# Reviewing minibinder mutations against a secreted protein

The target is a secreted protein.

Target sequence: MRRVMAAVPPQPPDPVPAPESLMRTEFAFELPRGYVDDTGVVHRSGVMRLATARDELVPLRDDRVRENAAYLTVVLLARVIERIGTVTDVHVGVVENLFASDLAFLQDMYRRINSEGHTRAAVACPECGHGFSVDVAGGRLGES

Starting minibinder sequence: SLYFELKELLEAYNDAKKEGGYPDEELESAFERFLDAIDNGDSLSTIIYAMEELANAIERYRKKQ

The two are predicted to dock like this:
């Protein structure tokens, strides 16, 4: 039987491959100590997404942030952490109960992934001249 | 990212109020306009302008001491 190529129904459009310069919007992490939930389970893995301008502005509507600028970090992280282990509702109470070293780690990670320094730098192999493109934090070339 | 600028601005405002210890109409009006720009969902450029106005009002308030 001859394969019937002309009868192939219209296919949905193929997904367009993302250009290689598109940055990722979600970043996995491993906490130094881990979040201990109310049942005593320790959660170390998690995911943080990139912040939008809205994510950085909406926390200012919280009266606790308005009264204490240090609370901005807590409210902001609660918006951008997608999960910690199996905890998917990462509210302010979860962030408040992180160990201090874990909170500091997440604040540092937030700074790194949300720096305008996701600038692609061309790097050439000195032996073959083959070019690569790497992302650099802070916009500085050569620090990958 | 506005996070560090916002945090520093809030810290300066709260520190200035603590140092001065008195209400100041200009300072509080600038702070209110800044919060209103955020609450109303104004453009980013409007919010940044309000941040600069607040920073200037903080500096003027500190000079009155």
């Amino acid at each position: 039987m001859r394969r019937v190529m002309a009868a192939v129904p219209p296919q949905p459009p193929d997904p367009v491959p993302a250009p290689e310069s598109l940055m990722r919007t979600e970043f996995a992490f491993e906490l130094p100590r881990g979040y201990v939930d109310d049942t005593g389970v320790v959660h170390r893995s998690g995911v943080m997404r990139l912040a939008t301008a809205r994510d950085e502005l909406v926390p200012l509507r919280d009266d606790r942030v308005r009264e204490n600028a240090a609370y901005l970090t807590v409210v902001l992280l609660a918006r951008v952490i997608e999960r910690i282990g199996t905890v998917t509702d990462v509210h302010v109470g979860v962030v408040e109960n992180l160990f201090a070293s874990d909170l500091a780690f997440l604040q540092d990670m937030y700074r790194r992934i949300n720096s305008e320094g996701h600038t692609r730098a061309a790097v050439a192999c000195p032996e073959c001249g083959h070019g690569f493109s790497v992302d650099v934090a802070g916009g500085r070339l050569g620090e990958s | 990212s506005l996070y560090f600028e916002l945090k520093e601005l809030l810290e300066a405002y709260n520190d200035a109020k603590k140092e001065g210890g008195y209400p100041d109409e200009e300072l509080e009006s600038a702070f209110e306009r800044f919060l209103d720009a955020i609450d109303n969902g104004d453009s980013l450029s409007t919010i940044i302008y309000a941040m600069e106005e607040l920073a200037n009002a903080i500096e003027r308030y500190r000079k009155k001491q």

All structures and binding effects described here are computed predictions rather than experimental measurements.

## Step 1: Y3F+L10A+F31Y

Binder Y3, in helix 1, packs against the target's E56, L72, T73, L76 and Y110, and hydrogen-bonds to T73, Q107 and, through the backbone, E56. Binder L10 rests on target L60 and A69, while F31 in helix 2 has no stable contact.

The result is a large predicted loss, and the starting design stays. The variant has no reliable pose. Removing a hydroxyl and shrinking a leucine could both cost contacts, but the effects cannot be separated.

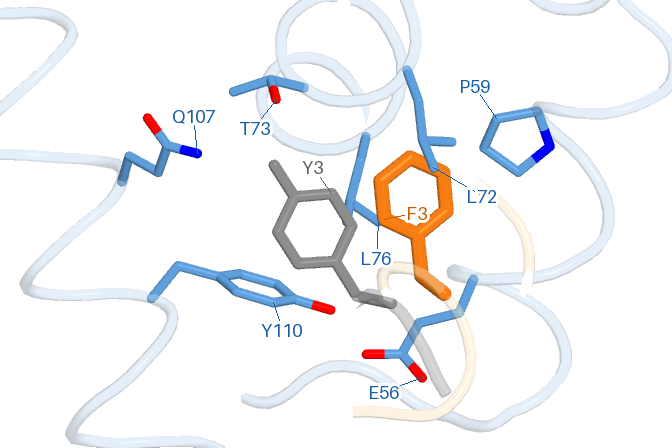
Y3F overlaid on the earlier pose near target E56, T73 and Q107, with old side chains gray, new ones orange and target residues blue. The close-ups each come from a single predicted structure, whose polar contacts are dashed; the text follows the consensus of the predictions, so the two can differ.

## Step 2: Y3F+F31Y+E52K

Binder Y3 again loses the hydroxyl suited to bonding with target T73 and Q107. Neither F31 nor E52, in helix 3, steadily touches the target.

This variant is predicted to bind more weakly than the starting design, and its placement is uncertain. The drop is smaller than in step 1, which hints that keeping L10 helps, although E52K also differs.

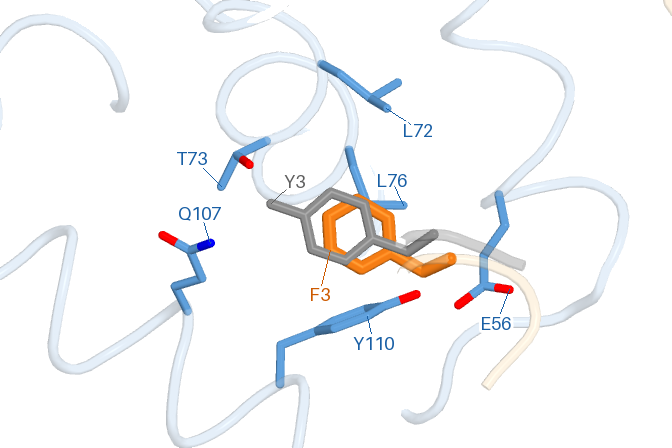
Y3F among target E56, L72, T73, L76, Q107 and Y110.

## Step 3: L2I+I38H

Binder L2 makes a backbone hydrogen bond to target E56. I38, in helix 2, packs on target L60 and has a backbone hydrogen bond to R61.

A large predicted loss follows, with no dependable pose. Polar histidine may be a poor partner for the target's leucine, though the branched isoleucine at the start of helix 1 could also contribute.

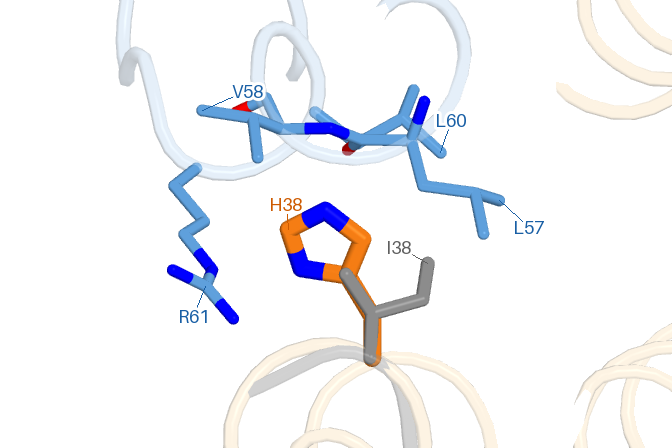
I38H overlaid on the earlier pose beside target L57, L60 and R61.

## Step 4: Y3F+E11F

The change at binder Y3, which bonds to target T73 and Q107, is paired with one at E11, a helix 1 residue that only grazes target A69.

Predicted binding is weaker than for the starting design. The pose is too uncertain to show whether either phenylalanine finds a surface to pack on.

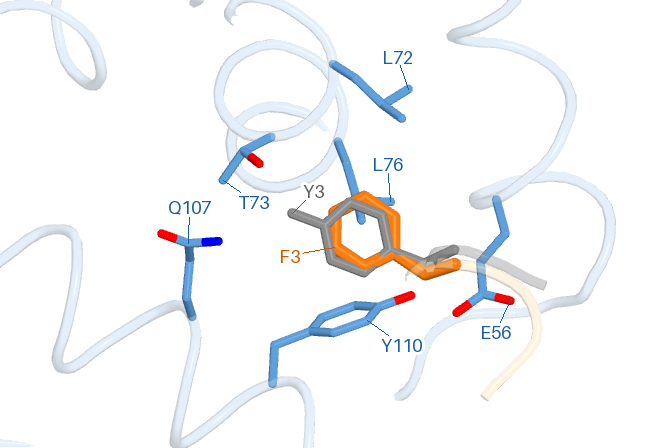
Y3F with target E56, T73, Q107 and Y110.

## Step 5: Y3F+K18R

Binder Y3 again gives up its hydroxyl beside target T73 and Q107. K18, a helix 1 residue with no lasting target contact, becomes another positively charged residue.

The pair brings a predicted loss and no trustworthy pose. Since K18R is conservative and outside the interface, Y3F is the likelier cause, though it is not isolated here.

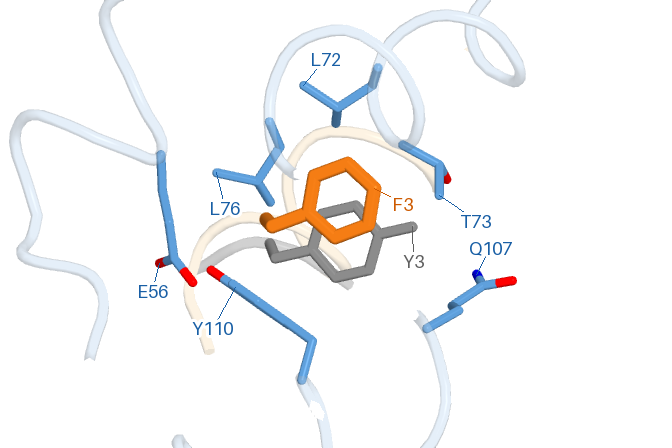
Y3F overlaid on the earlier pose near target L72, T73 and Q107.

## Step 6: Y3S+E11M

Serine replaces binder Y3, whose ring lies against target L72, L76 and Y110. Methionine replaces E11, at the fringe of target A69.

The variant is predicted to bind much more weakly, and cannot be placed reliably. Serine has a hydroxyl but lacks tyrosine's reach and bulk, so lost packing is a plausible cause. The share of E11M is unknown.

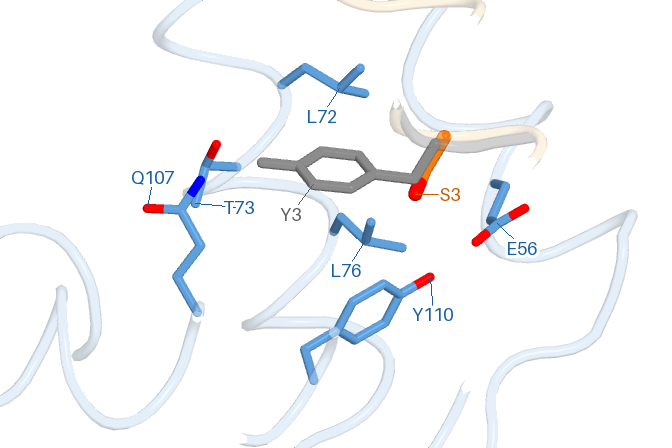
Y3S overlaid on the earlier pose among target L72, L76 and Y110.

## Step 7: N14E+F31Y

Binder N14, in helix 1, lightly brushes the target stretch from R66 to A69. F31 has no steady contact.

Together they give a large predicted gain, and both are carried forward in the best design so far. E14 packs on target A69 and hydrogen-bonds to its backbone, Y31 just reaches target R66, and binder L10 loosens its contact with A69. Glutamate is longer than asparagine and a strong hydrogen-bond acceptor, which may help it reach the backbone near the start of a target helix. Neither mutation is tested alone, so the credit belongs to the pair.

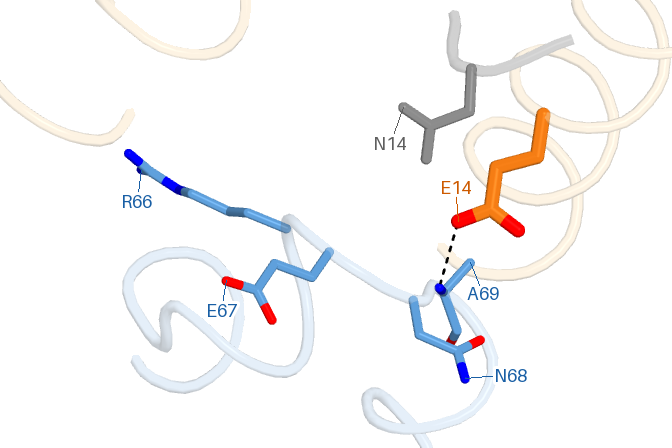
N14E beside target R66, E67, N68 and A69.

## Step 8: Y3F

Y3F now comes alone. In the best design so far, binder Y3 keeps its ring packing and its hydrogen bonds to target T73 and Q107.

The mutation produces a predicted loss and is dropped. F3 packs on the same residues and makes a backbone hydrogen bond to target E56, but the bonds to T73 and Q107 disappear. The hydroxyl therefore seems useful in this design, beyond what the ring provides.

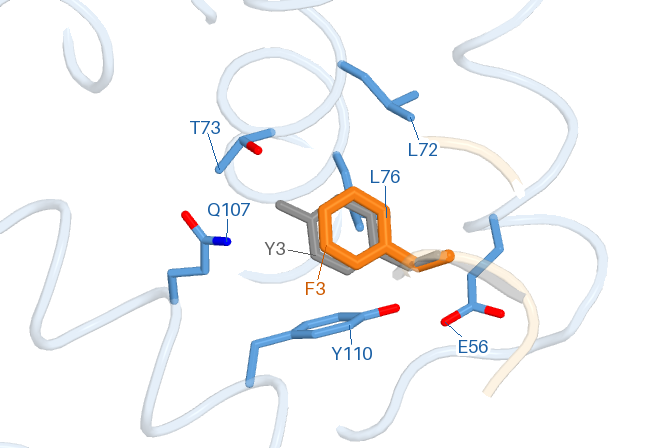
Y3F surrounded by target E56, L72, T73, L76, Q107 and Y110.

## Step 9: L10A

At this stage, binder L10 makes only glancing contact with target L60, V65, A69 and L72.

Alanine causes a large predicted loss, leaving no well-defined pose. Such light contacts hardly explain the drop. Leucine may shield this nonpolar patch or support the binder's own helix packing. The result also makes L10A a likely contributor in step 1.

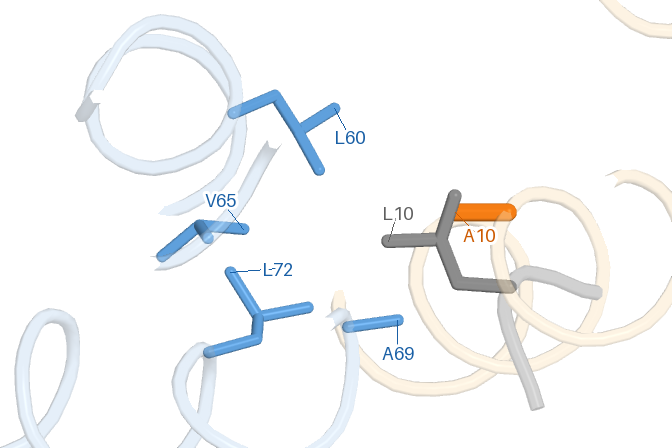
L10A facing target L60, V65, A69 and L72.

## Step 10: G41P

Binder G41 sits in the loop between helices 2 and 3, just within reach of target R61.

With proline there, the design is predicted to bind far more weakly and has no reliable pose. Glycine can adopt backbone angles that proline cannot, so the mutation may distort the turn and displace nearby binder I38 and D39, which both engage target R61.

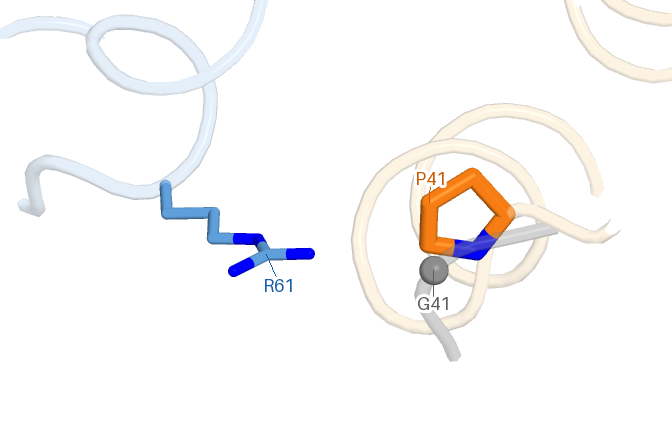
G41P overlaid on the earlier pose next to target R61.

## Step 11: Y3K+L6G+L44M

Binder Y3 occupies its site by target L72, L76 and Y110, and L6, a turn along helix 1, packs on target L60. L44 in helix 3 skims target L57.

The combination is a large predicted loss, with an unresolved pose. Lysine brings charge to a largely nonpolar site, while glycine removes a packing side chain and tends to destabilize helices. Either could outweigh the milder L44M.

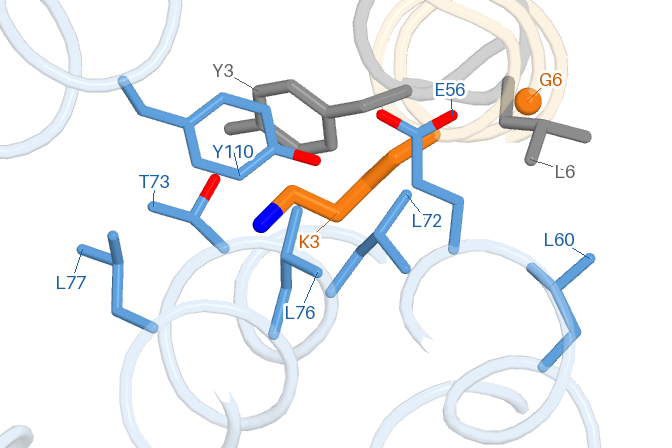
Y3K and L6G overlaid on the earlier pose near target E56, L60, L72, L76 and Y110.

## Step 12: Y31H+I38L+I47V

Binder Y31 grazes target R66, and I38 packs on target L60 with a backbone bond to R61. I47, in helix 3, rests against target L57.

Predicted binding falls sharply, and no pose is dependable. The isoleucine replacements stay hydrophobic but change shape or size, so these contacts may need a close fit. Y31H could equally be involved.

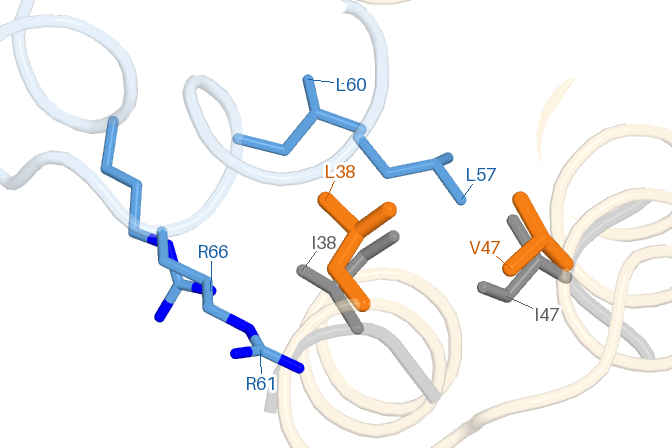
I38L and I47V overlaid on the earlier pose with target L57, L60, R61 and R66.

## Step 13: K7I+F34L

Binder K7, in helix 1, lies at the edge of target L72, T73 and Q107. F34, in helix 2, has slight contact with target L60.

This pair is predicted to bind much more weakly, without a settled pose. The old contacts offer little explanation. Isoleucine cannot supply lysine's polar tip, and leucine may leave a gap between the binder's helices.

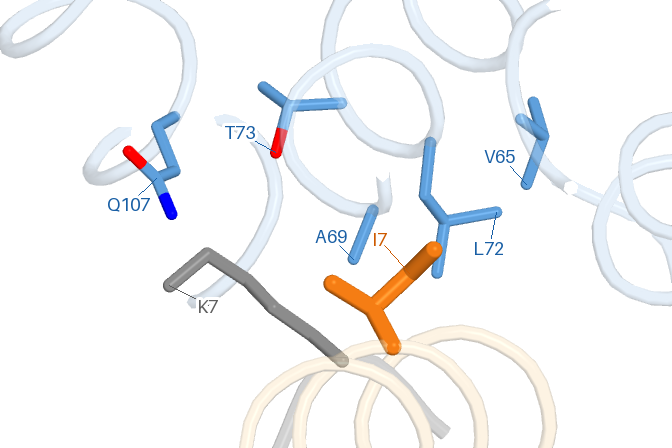
K7I overlaid on the earlier pose near target L72, T73 and Q107.

## Step 14: L6A+I47L

Binder L6 packs on target L60, and binder I47 on target L57.

Changing both leads to a large predicted loss and an uncertain pose. Alanine favors helices but is probably too short to cover L60. As in steps 11 and 12, replacing L6 or I47 accompanies a steep drop, though neither position is isolated.

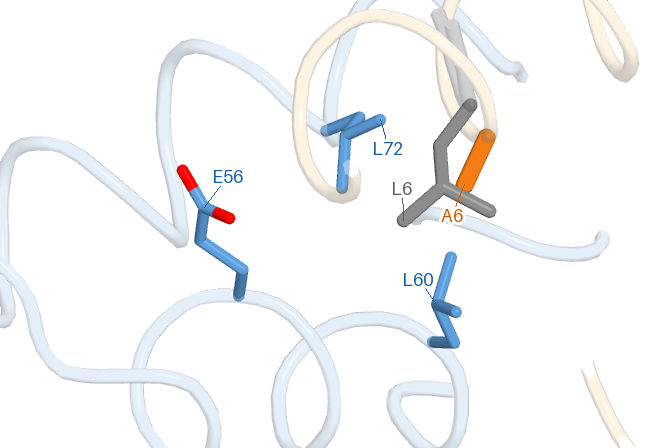
L6A overlaid on the earlier pose beside target E56, L60 and L72.

## Step 15: L35F

Binder L35, in helix 2, packs against target R66.

Phenylalanine yields a predicted gain and joins N14E and F31Y in the best design so far. F35 keeps the R66 contact and also reaches target L60. Binder F34 now packs on L60 too, and Y31 hydrogen-bonds to the backbone of target R66. The larger, flat ring probably bridges the leucine and arginine, seating helix 2 more snugly.

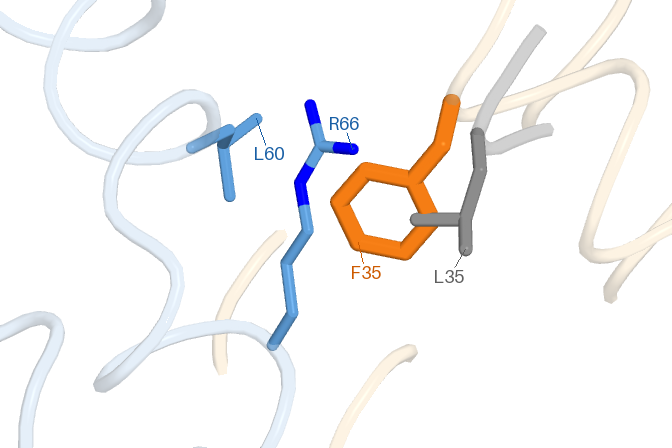
L35F with target L60 and R66.

## Step 16: L10Q

Binder L10 still sits loosely against target L60, V65 and A69.

Glutamine brings a large predicted loss, and the binder can no longer be placed with confidence. Since both small alanine and polar glutamine fare poorly, this position appears to need nonpolar bulk, whether for the interface or for the fold.

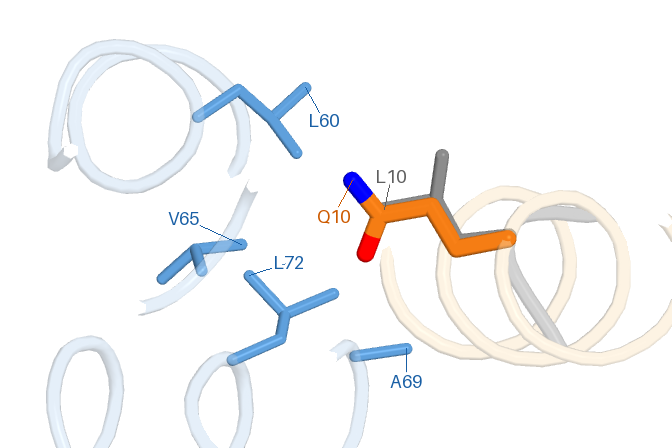
L10Q overlaid on the earlier pose near target L60, V65, A69 and L72.

## Step 17: Y3Q

Binder Y3 packs on target E56, L72, T73, L76 and Y110, with hydrogen bonds to T73, Q107 and, through the backbone, E56.

The variant is predicted to bind far more weakly, and its pose shifts. Q3 retains the E56 contacts and packs on L76 and Y110, but loses L72, T73 and Q107. Binder L2 gains packing on target E56, while S1 loses its bond to E56 and F4 leaves target R111. A flexible amide apparently cannot anchor helix 1 as a ring does.

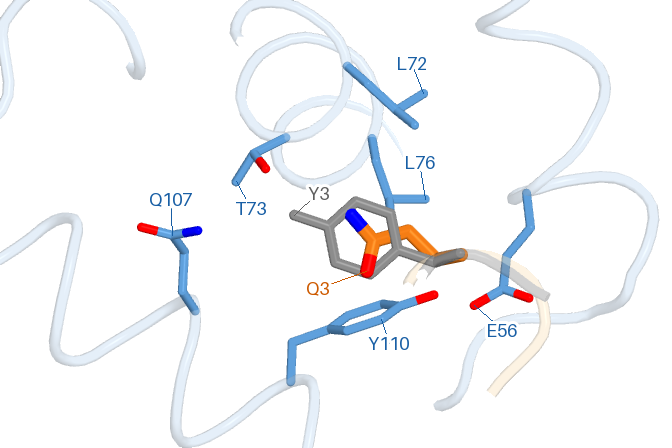
Y3Q among target E56, L72, T73, L76, Q107 and Y110.

## Step 18: Y3F+E11F+I48R

Binder Y3 holds the same packing and hydrogen bonds, E11 only grazes target A69, and I48 in helix 3 has no stable target contact.

This design is predicted to bind more tightly, and all three mutations are kept. F3 preserves the ring packing and the backbone bond to target E56. It loses the bonds to T73 and Q107, but binder K7 now bonds to Q107. F11 packs on target A69 and A70, binder F34 loses its packing on target L60, and R48 makes no steady contact.

The F11 packing and K7 bond may offset the missing hydroxyl. Yet Y3F+E11F gives a predicted loss in step 4, so the benefit seems to depend on the mutations kept since then, on I48R, or on both.

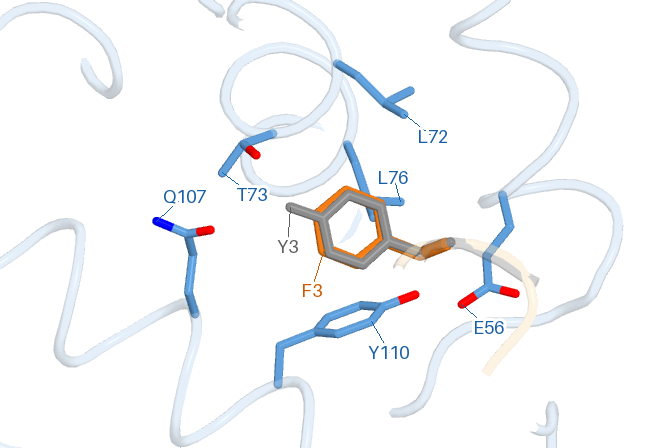
Y3F with target E56, L72, T73, L76, Q107 and Y110.

## What this target wants from a binder

The best design overall is Y3F+E11F+N14E+F31Y+L35F+I48R. It has a confidently modelled interface and is predicted to bind much more tightly than the starting design.

Final sequence: SLFFELKELLFAYEDAKKEGGYPDEELESAYERFFDAIDNGDSLSTIRYAMEELANAIERYRKKQ

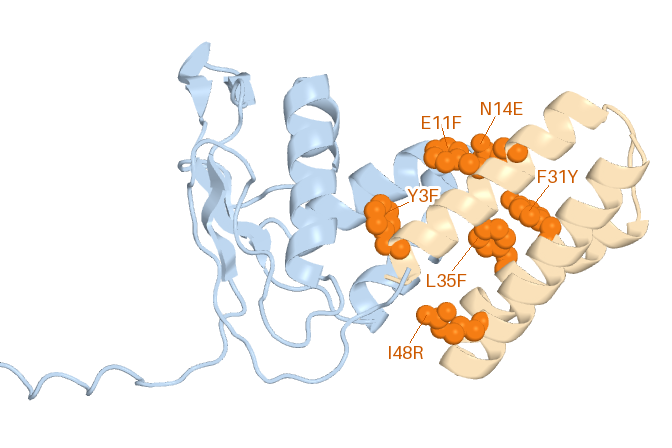
The final complex, with the target pale blue, the binder pale orange and the side chains that differ from the start as orange spheres.

The predictions favor an aromatic ring at binder position 3, against target E56, L72, T73, L76 and Y110. Tyrosine is preferred in the direct comparison, while phenylalanine works in a design where K7 bonds to target Q107. Around this ring, binder S1 and L2 bond to target E56, and F4 packs on target Y110 and R111.

Target L60 appears to need hydrophobic cover, supplied by binder L6, F35 and I38, with L10 nearby, while I47 covers target L57. F35 also packs on target R66, and binder D39 adds a salt bridge to R66 and a backbone bond to R61. At target A69, the favored designs offer the hydrogen-bond acceptor E14, introduced together with Y31, and the best adds nonpolar packing from F11.

The predictions argue against a nonaromatic residue at binder position 3, a small or polar one at 10, and proline at 41. With less certainty, because the mutations come in groups, they also disfavor shrinking L6 or replacing I38 and I47, even with similar side chains.